The target is a protein adenylyltransferase. Its binding site centres on a helical surface where leucine and isoleucine side chains lie among acidic and polar residues, and it extends onto neighbouring loops and a strand.

Target sequence: MITLQEIINTIRKLKDEIKKKYKVTSIGVFGSYIRAEQKEDSDIDILVDFADGADLIDLIELENFLIERLNFKVDVVPKRALREEFKDAILREVAYI

The starting binder is an antibody Fv: VH: QVQLQESGPGLVKPSETLSLTCTVSGFSVSNYSWHWVRQAPGKGLEWLGVITSNGKTYYNTPFTSRLTISVDTSKNQFSLKLSSVTAADTAVYYCARFKGSYIGHWGQGTLVTVSS VL: EIVLTQSPDFQSVTPKEKVTITCRASQSVGSLLHWYQQKPDQSPKLLIKHGRFLQSGIPSRFSGSGSGTDFTLTINSLEAEDAATYYCQQVSSDTFTFGQGTKLEIK

Predicted starting complex, target first:
């Protein structure tokens, strides 16, 4: 099972590439991995803001890129797509990288 | 709880425009991206297109000249218009939520028959 | 562009048997391939994400493997309720494509 520190370290090393290639302005970890509640079937939840001009393919390819590099389930969530009932809690817990 | 409900006429005449709406409950329609998918009787799934939260549309190539997907934020709905229909457009039509590379929450589907 | 070809088109199966369904892409799709189950008169349901990750709530008898062009869905001990049509799906160049489907029926 991958650890939160391994996730953060890996993404930190890739941050410049992620920002340039996928038009990302901020990236952070949230969800079960931040709360130390992850199970073997848990996704790594990644919160992302995109720059103007990003489109559908940028999201899809970023998710695939992270899955390949982490070799784990990743769910990339755009900040604007957060469900309202969870939004405040997620934004309080997120660890920006 | 997310719910998606397709609605519209079950029968459309050839050469006319097929028009469907999908009513979204539990989410703001403007915050997400949405698919339309169809399935002719006894056939496989066929992706029609997607509208993103920014209003940009992506259509499957065969439909680019006939298909329009749009959003009505005041009714929390998104819609499908397919012009110049023929019997080949007879299908069950599904609306569904975009979830990155895979298709998330699906509606129940509604049968549309194109017939004289 | 990218064509997904499933095999077999149809299979008559017996409960408790191991069943294998394949999906071949005409070009590499990396890990952007997903599997759906559709029971008669129902909407499709997501089973496997990215070729290998089981969707939450799906029984562990389902598994997926593969990357690139060759993908496999396996049902290790078939249950009667698994009689359905199975589809693979990919996305490339902003276009979503399904395989033609594999129908499983109980003998």
């Amino acid at each position: 099972m991958i650890t939160l520190q391994e996730i953060i370290n890996t993404i930190r090393k890739l941050k410049d590439e992620i920002k340039k290639k996928y038009k990302v302005t901020s990236i952070g970890v949230f969800g079960s991995y931040i709360r130390a509640e992850q199970k073997e079937d848990s996704d790594i939840d990644i919160l992302v803001d995109f720059a103007d001009g990003a489109d559908l393919i940028d999201l899809i390819e970023l998710e695939n890129f992270l899955i390949e590099r982490l070799n784990f389930k990743v769910d990339v969530v755009p900040k604007r797509a957060l469900r309202e009932e969870f939004k405040d809690a997620i934004l309080r817990e997120v660890a920006y990288i | 709880q997310v719910q998606l409900q397709e609605s519209g006429p079950g029968l459309v005449k050839p050469s006319e425009t097929l028009s469907l709406t999908c009513t979204v409950s539990g989410f703001s329609v403007s915050n997400y991206s949405w698919h339309w998918v169809r399935q002719a009787p006894g056939k496989g799934l066929e992706w029609l297109g997607v509208i993103t939260s920014n209003g940009k549309t992506y259509y499957n190539t065969p439909f680019t000249s006939r298909l329009t997907i749009s959003v009505d934020t005041s009714k929390n709905q998104f819609s499908l218009k397919l012009s110049s229909v023929t019997a080949a457009d007879t299908a069950v039509y599904y609306c569904a939520r975009f979830k990155g590379s895979y298709i998330g929450h699906w509606g129940q589907g509604t049968l549309v028959t194109v017939s004289s | 562009e990218i064509v997904l070809t499933q095999s077999p088109d149809f299979q008559s199966v017996t409960p408790k048997e191991k069943v294998t369904i394949t999906c071949r892409a005409s070009q590499s799709v990396g890990s952007l391939l997903h599997w759906y189950q559709q029971k008669p008169d129902q909407s499709p349901k997501l089973l496997i994400k990215h070729g290998r990750f089981l969707q939450s709530g799906i029984p562990s008898r389902f598994s997926g493997s593969g990357s690139g062009t060759d993908f496999t869905l396996t049902i290790n001990s078939l249950e009667a309720e698994d009689a359905a049509t199975y589809y693979c799906q990919q996305v490339s160049s902003d276009t979503f494509t399904f395989g033609q489907g594999t129908k499983l029926e109980i003998k």

Binder residues carry the prefix H: or L: for the heavy or light chain, and target residues have no prefix. Numbering runs sequentially along each chain and follows no antibody scheme. All structures and binding effects described here are computed predictions, not experimental findings.

In the starting complex, H:Phe98 lies against Leu56, Leu59 and Ile60, with H:Tyr58 and L:Val91 sharing this hydrophobic patch. CDR-H1 and CDR-H2 reach Arg80, Ala81 and Arg83, while CDR-L2 meets residues from Glu63 to Lys73.

## Round 1: L:G30R

The predicted result for L:G30R is an improvement. The glycine in CDR-L1 has no consistent contact with the target, whereas the arginine forms a salt bridge with Glu61. A long, positive side chain appears to suit this acidic neighbour of the hydrophobic patch. The substitution enters the baseline.

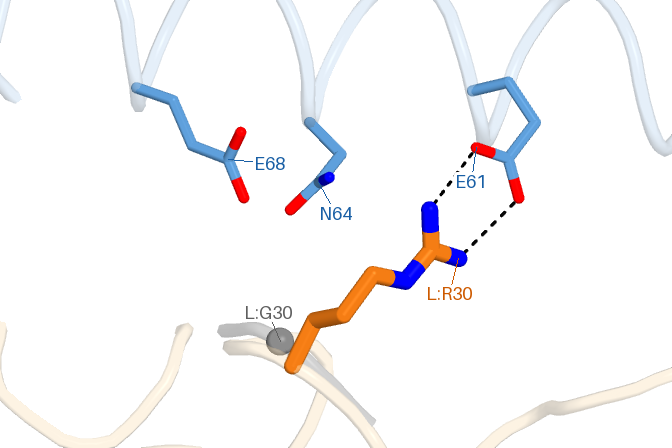
L:G30R is shown with target Glu61, Asn64 and Glu68, with the old side chain in gray, the new one in orange and target residues in blue. Dashes in these pictures mark polar contacts in a single prediction; the text counts only contacts that most of the models share.

## Round 2: L:V91I

If we introduce L:V91I, we see much looser predicted binding. The valine in CDR-L3 rests against Ile60, but the isoleucine variant cannot be placed reliably on the target, so its contacts are unknown. One possibility is that the space beside Ile60 cannot take even one more carbon. Valine stays.

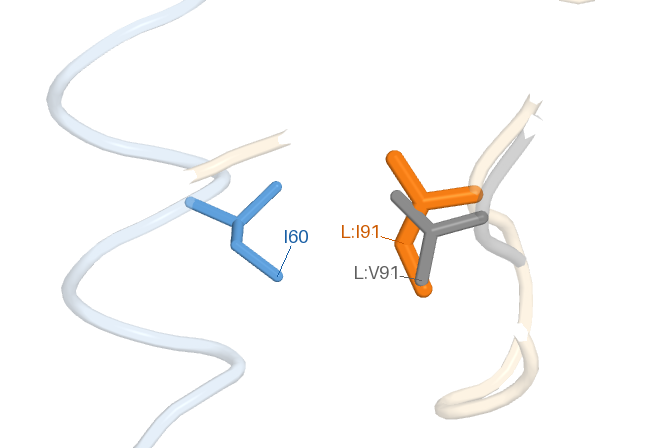
L:V91I is shown with target Ile60.

## Round 3: H:N31R

The H:N31R variant looks, as modelled, like a worse binder than the baseline. The asparagine in CDR-H1 only grazes Arg80 and Ala81. Arginine hydrogen-bonds to the Arg80 backbone and lies against Glu84 in a salt bridge, but it also comes close to Lys87. Repulsion between these positive charges, or the cost of ordering a flexible side chain, may outweigh the new bonds. The substitution is dropped.

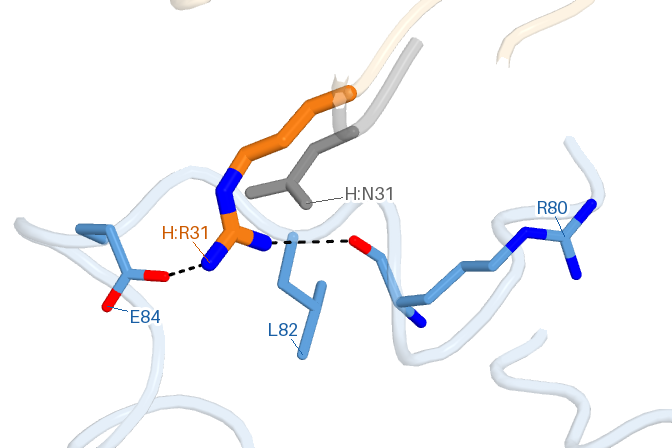
H:N31R is shown with target Arg80, Leu82 and Glu84.

## Round 4: L:R52K

Engagement of the target by the L:R52K variant is predicted to wane. Both residues at this CDR-L2 position hydrogen-bond to Asn71, so the contacts do not explain the loss. Arginine's flat guanidinium group may offer better bonding geometry than lysine's amine. The baseline keeps arginine.

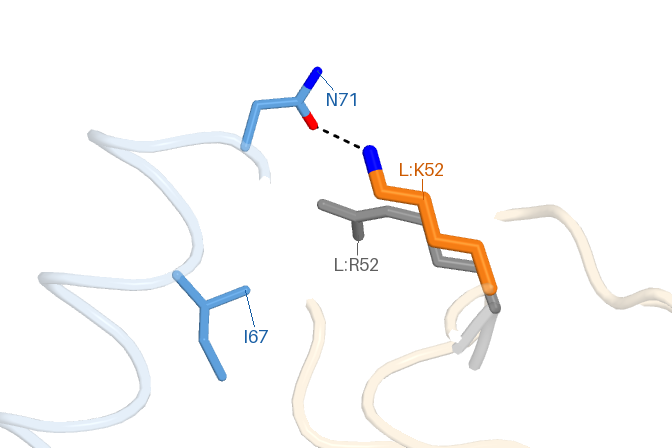
L:R52K is shown with target Ile67 and Asn71.

## Round 5: H:S101H

The H:S101H variant's engagement with the target is expected to fade sharply. The serine in CDR-H3 brushes Ile60 and Glu63. Histidine presses against both and hydrogen-bonds to Glu63, while H:Asn31 gains a bond to the Arg80 backbone. These gains do not account for the result, though the ring may crowd the loop against the helix. Serine is retained.

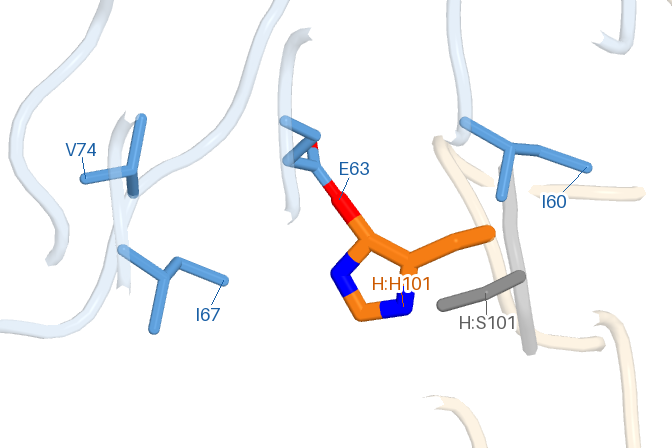
H:S101H is shown with target Ile60, Glu63, Ile67 and Val74.

## Round 6: L:S31G

For L:S31G, the prediction is an improvement. The serine in CDR-L1 hydrogen-bonds to Asn64, which glycine scarcely reaches, and the salt bridge from H:Lys99 to Asp75 is also lost. The contacts therefore offer no explanation, but glycine may let the loop adopt a more favorable backbone shape beside L:Arg30. The baseline becomes L:G30R/S31G.

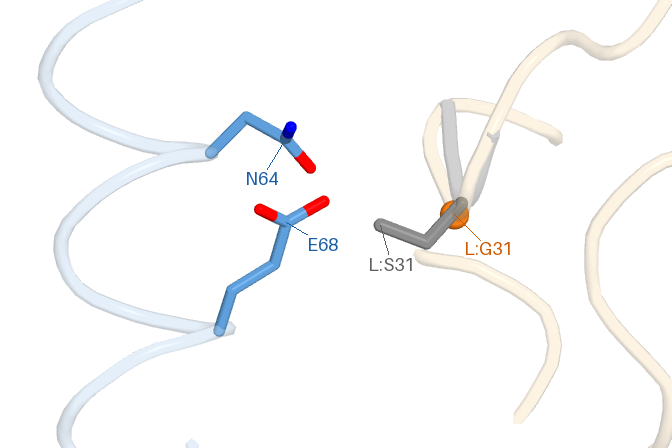
L:S31G is shown with target Asn64 and Glu68.

## Round 7: L:S93N/D94A

If we introduce L:S93N/D94A, we see tighter predicted binding. In CDR-L3, position 93 gives up a faint contact with Ile57, while alanine at 94 sits against Ile57 as the aspartate does. Elsewhere, the H:Gly26 backbone gains a hydrogen bond to Arg83, H:Lys99 regains Asp75, and L:Leu32 loses its contact with Ile60.

Removing a carboxylate from beside a hydrophobic residue plausibly helps, although this round cannot separate the two substitutions. Both join the baseline.

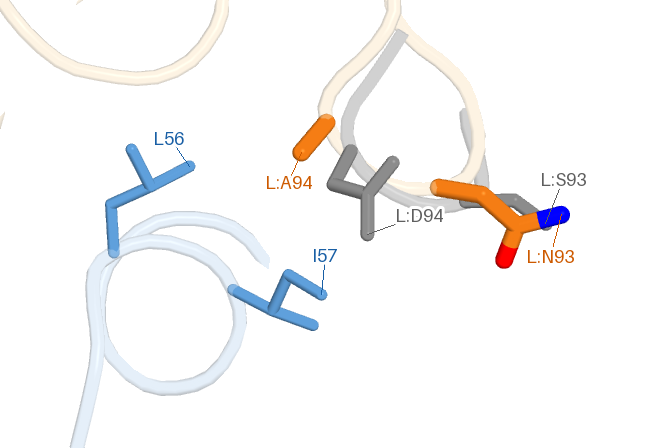
L:S93N/D94A is shown with target Leu56 and Ile57.

## Round 8: H:G100I

The modelled H:G100I variant looks like a worse binder than the baseline. The glycine in CDR-H3 skims Ile60, whereas isoleucine contacts Leu59, Ile60, Glu63 and Val76. However, H:Phe98 loses Ile60, H:Lys56 loses its salt bridge with Asp55, and the H:Tyr58 hydrogen bond moves from Asp55 to the Leu56 backbone. The added bulk seems to displace existing interactions, and glycine stays.

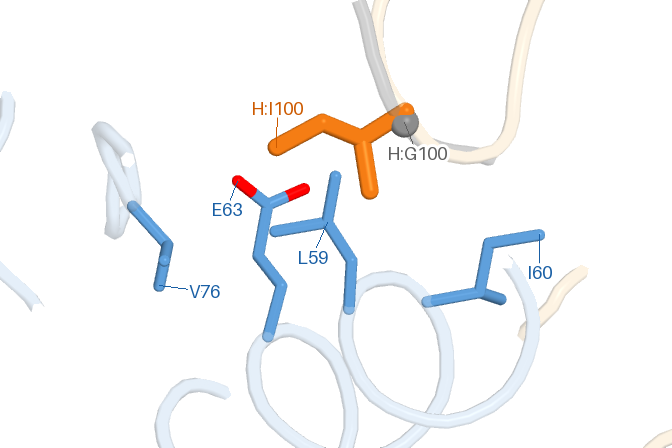
H:G100I is shown with target Leu59, Ile60, Glu63 and Val76.

## Round 9: H:G26R/L:L32F

Engagement of the target by the H:G26R/L:L32F variant is computed to weaken. In CDR-H1, arginine loses the glycine's backbone hydrogen bond to Arg83 and finds no lasting partner. In CDR-L1, phenylalanine keeps the leucine's contact with Asn64 and adds Ile60 and Glu61, while L:Phe53 parts from Ile67. Either substitution could be responsible, and neither is kept.

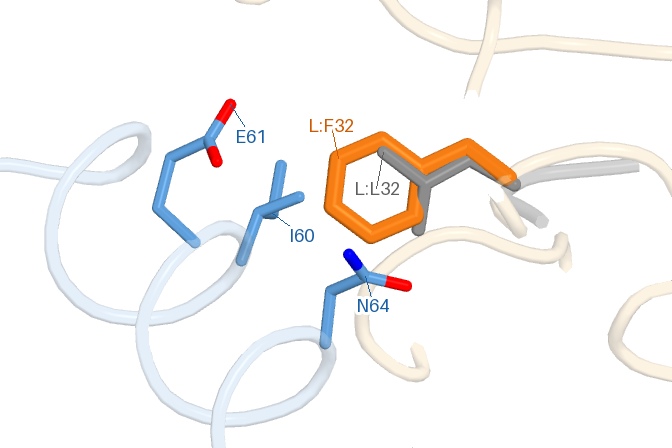
L:L32F is shown with target Ile60, Glu61 and Asn64.

## Round 10: H:N31R/G100I

The H:N31R/G100I variant's engagement with the target is expected to fade. Here the arginine, like the asparagine it replaces, makes only glancing contacts around Ala81 and Leu82, and it forms no salt bridge with Glu84. Isoleucine again fills the space by Leu59, Ile60, Glu63 and Val76, and this time H:Phe98 loses Leu59. The result agrees with the setback from each substitution alone, and the baseline stands.

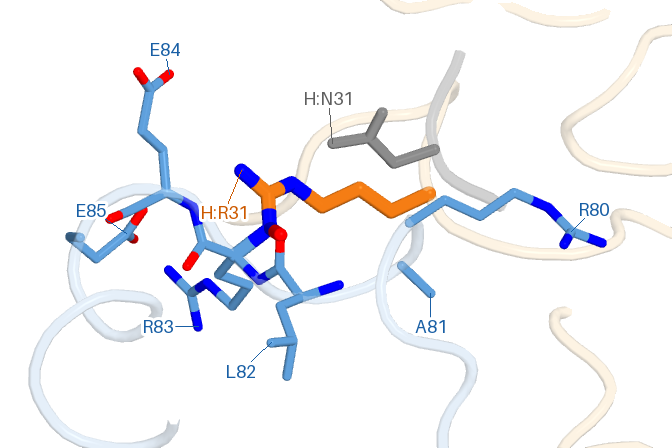
H:N31R is shown with the target stretch from Arg80 to Glu85.

## Round 11: H:I103L

The predicted result for H:I103L is a large setback. Neither residue at this CDR-H3 position holds a contact with the target, and the new contacts of H:Ser101 and L:Leu32 with Ile60 do not explain the loss. The beta-branched isoleucine may support the loop's shape in a way that leucine cannot. It remains in the baseline.

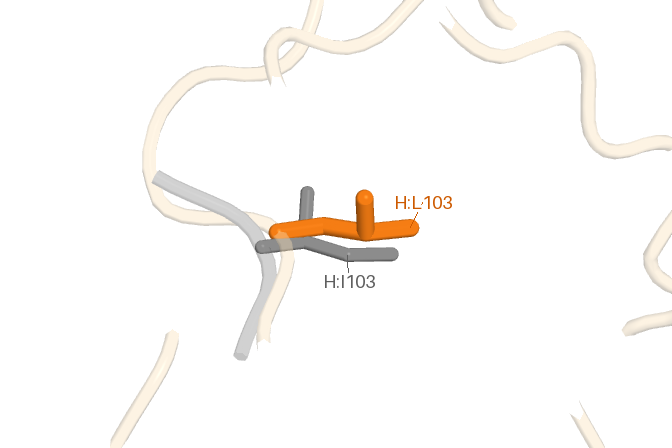
H:I103L is shown with no target residue close enough to be drawn.

## Round 12: H:N54Q

If we introduce H:N54Q, predicted binding holds about steady. The asparagine in CDR-H2 just reaches Arg80, and the longer glutamine settles against it. The fuller contact brings no hydrogen bond and apparently adds little. The substitution is not carried forward.

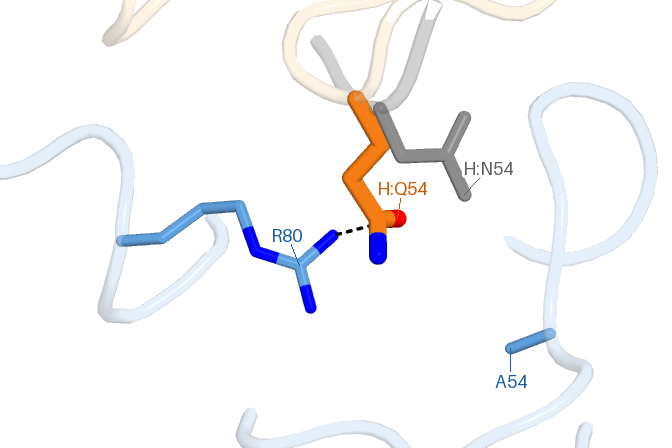
H:N54Q is shown with target Ala54 and Arg80.

## Round 13: H:S101T

The H:S101T variant looks, as modelled, like a far worse binder than the baseline. Threonine turns the serine's light contacts into packing with Ile60 and a hydrogen bond to Glu63. Meanwhile H:Phe98 loses Ile60, L:Ala94 loses Ile57, and H:Tyr58 loses its bond to Asp55. Since histidine also fares badly here, the position probably has little room for anything larger than serine, which stays.

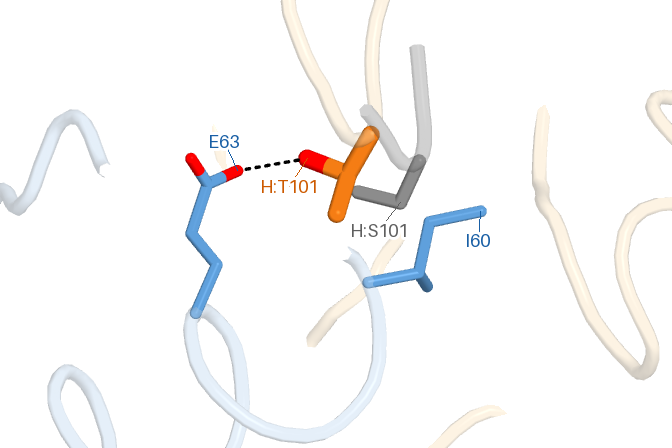
H:S101T is shown with target Ile60 and Glu63.

## Round 14: H:N31R/T52D

Engagement of the target by the H:N31R/T52D variant is predicted to remain essentially unchanged. Arginine replaces the asparagine's marginal contacts with a hydrogen bond to the Arg80 backbone and a salt bridge with Glu84. Aspartate in CDR-H2 lies against Leu56 as threonine does, and H:Tyr58 loses its bond to Asp55.

The close approach to Lys87 seen in round 3 is absent, which may explain the milder outcome. The baseline has also changed since then, so the difference cannot be assigned to H:T52D. Neither substitution is adopted.

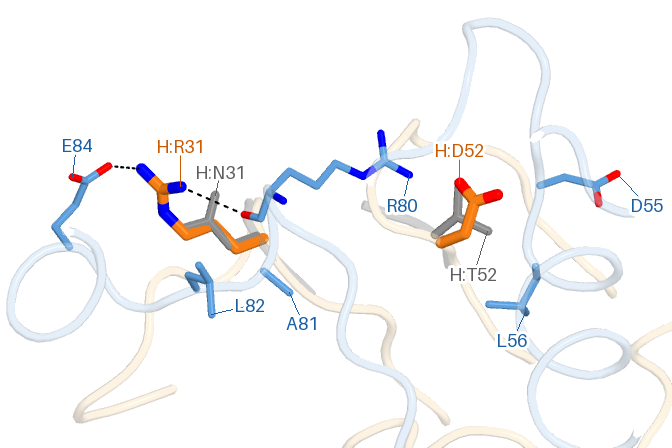
H:N31R/T52D is shown with target Asp55, Leu56, Arg80, Ala81, Leu82 and Glu84.

## Round 15: L:A94D

The L:A94D variant's engagement with the target is expected to decline. Both side chains contact Ile57, but with aspartate the salt bridge from H:Lys56 to Asp55 disappears. Because L:Asn93 remains, this reversal isolates a benefit of alanine, which is kept. A negative charge is probably ill suited to a spot against Ile57 on an already acidic surface.

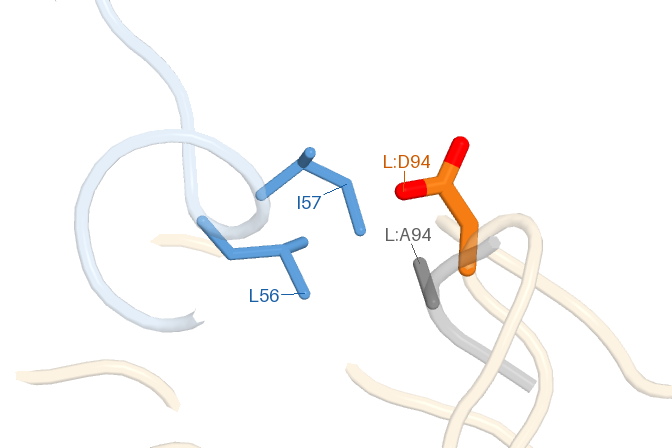
L:A94D is shown with target Leu56 and Ile57.

## Round 16: L:S56G

For L:S56G, the prediction is a neutral change. Glycine in CDR-L2 gives up the serine's hydrogen bond to Asp41, and the H:Gly26 bond to Arg83 is lost as well. These bonds to target loops may be worth little because water can readily replace them. The baseline retains serine.

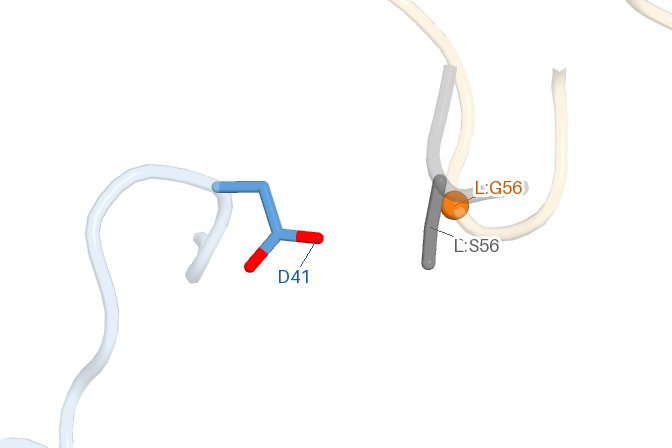
L:S56G is shown with target Asp41.

## Round 17: H:S33I/G100I

If we introduce H:S33I/G100I, we see looser predicted binding. The serine in CDR-H1 has no stable target contact, and its replacement only grazes Leu56 and Leu59. H:Ile100 makes the same contacts as before and L:Ala94 gains Leu56, but H:Lys56 and H:Tyr58 both lose Asp55. Every variant containing H:G100I falls behind, which suggests that this position needs glycine's small size or flexibility. The pair is dropped.

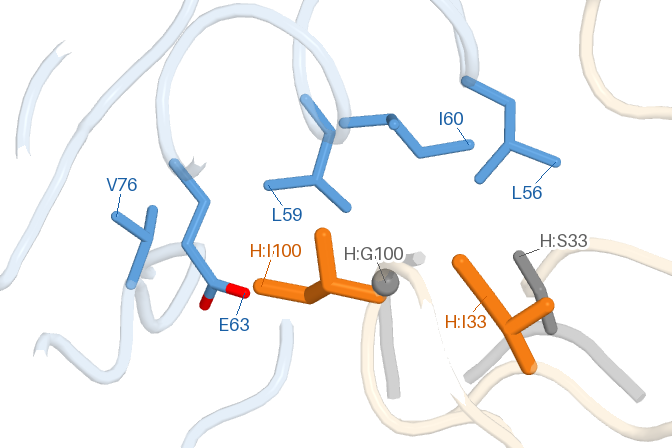
H:S33I/G100I is shown with target Leu56, Leu59, Ile60, Glu63 and Val76.

## The resulting design

The best design is the baseline set in round 7, L:G30R/S31G/S93N/D94A, with an unchanged heavy chain. It is predicted to bind far better than the starting Fv, and its interface is modelled with confidence.

Final sequence: VH: QVQLQESGPGLVKPSETLSLTCTVSGFSVSNYSWHWVRQAPGKGLEWLGVITSNGKTYYNTPFTSRLTISVDTSKNQFSLKLSSVTAADTAVYYCARFKGSYIGHWGQGTLVTVSS VL: EIVLTQSPDFQSVTPKEKVTITCRASQSVRGLLHWYQQKPDQSPKLLIKHGRFLQSGIPSRFSGSGSGTDFTLTINSLEAEDAATYYCQQVSNATFTFGQGTKLEIK

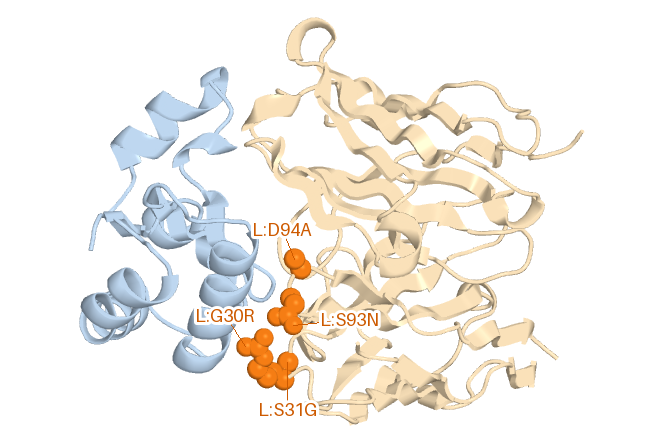
The whole final complex is shown with the target in pale blue, the binder in pale orange and the side chains that differ from the start as orange spheres.

The predictions favor a closely fitted hydrophobic centre. H:Phe98 covers Leu56, Leu59 and Ile60, supported by H:Thr52 and H:Tyr58 on Leu56, L:Val91 on Ile60, and a small, uncharged L:Ala94 on Ile57. L:His50 and L:Phe53 extend the packing to Ile67, with the phenylalanine also reaching Phe72 and Lys73.

Around this centre, positive side chains face the target's acids: L:Arg30 with Glu61, H:Lys56 with Asp55, H:Lys99 with Asp75, and the framework residue L:Lys49 with Asp43. Only the first pairing is tested directly. The predictions also prefer arginine to lysine at L:52, opposite Asn71, and glycine to serine at L:31.

The changes to avoid are added bulk at H:100, H:101 or L:91, leucine at H:103, aspartate at L:94, and probably a positive charge close to Lys87. Extra contacts alone are a poor guide on this target, where the predictions favor small residues beside the central helix and complementary charges around it.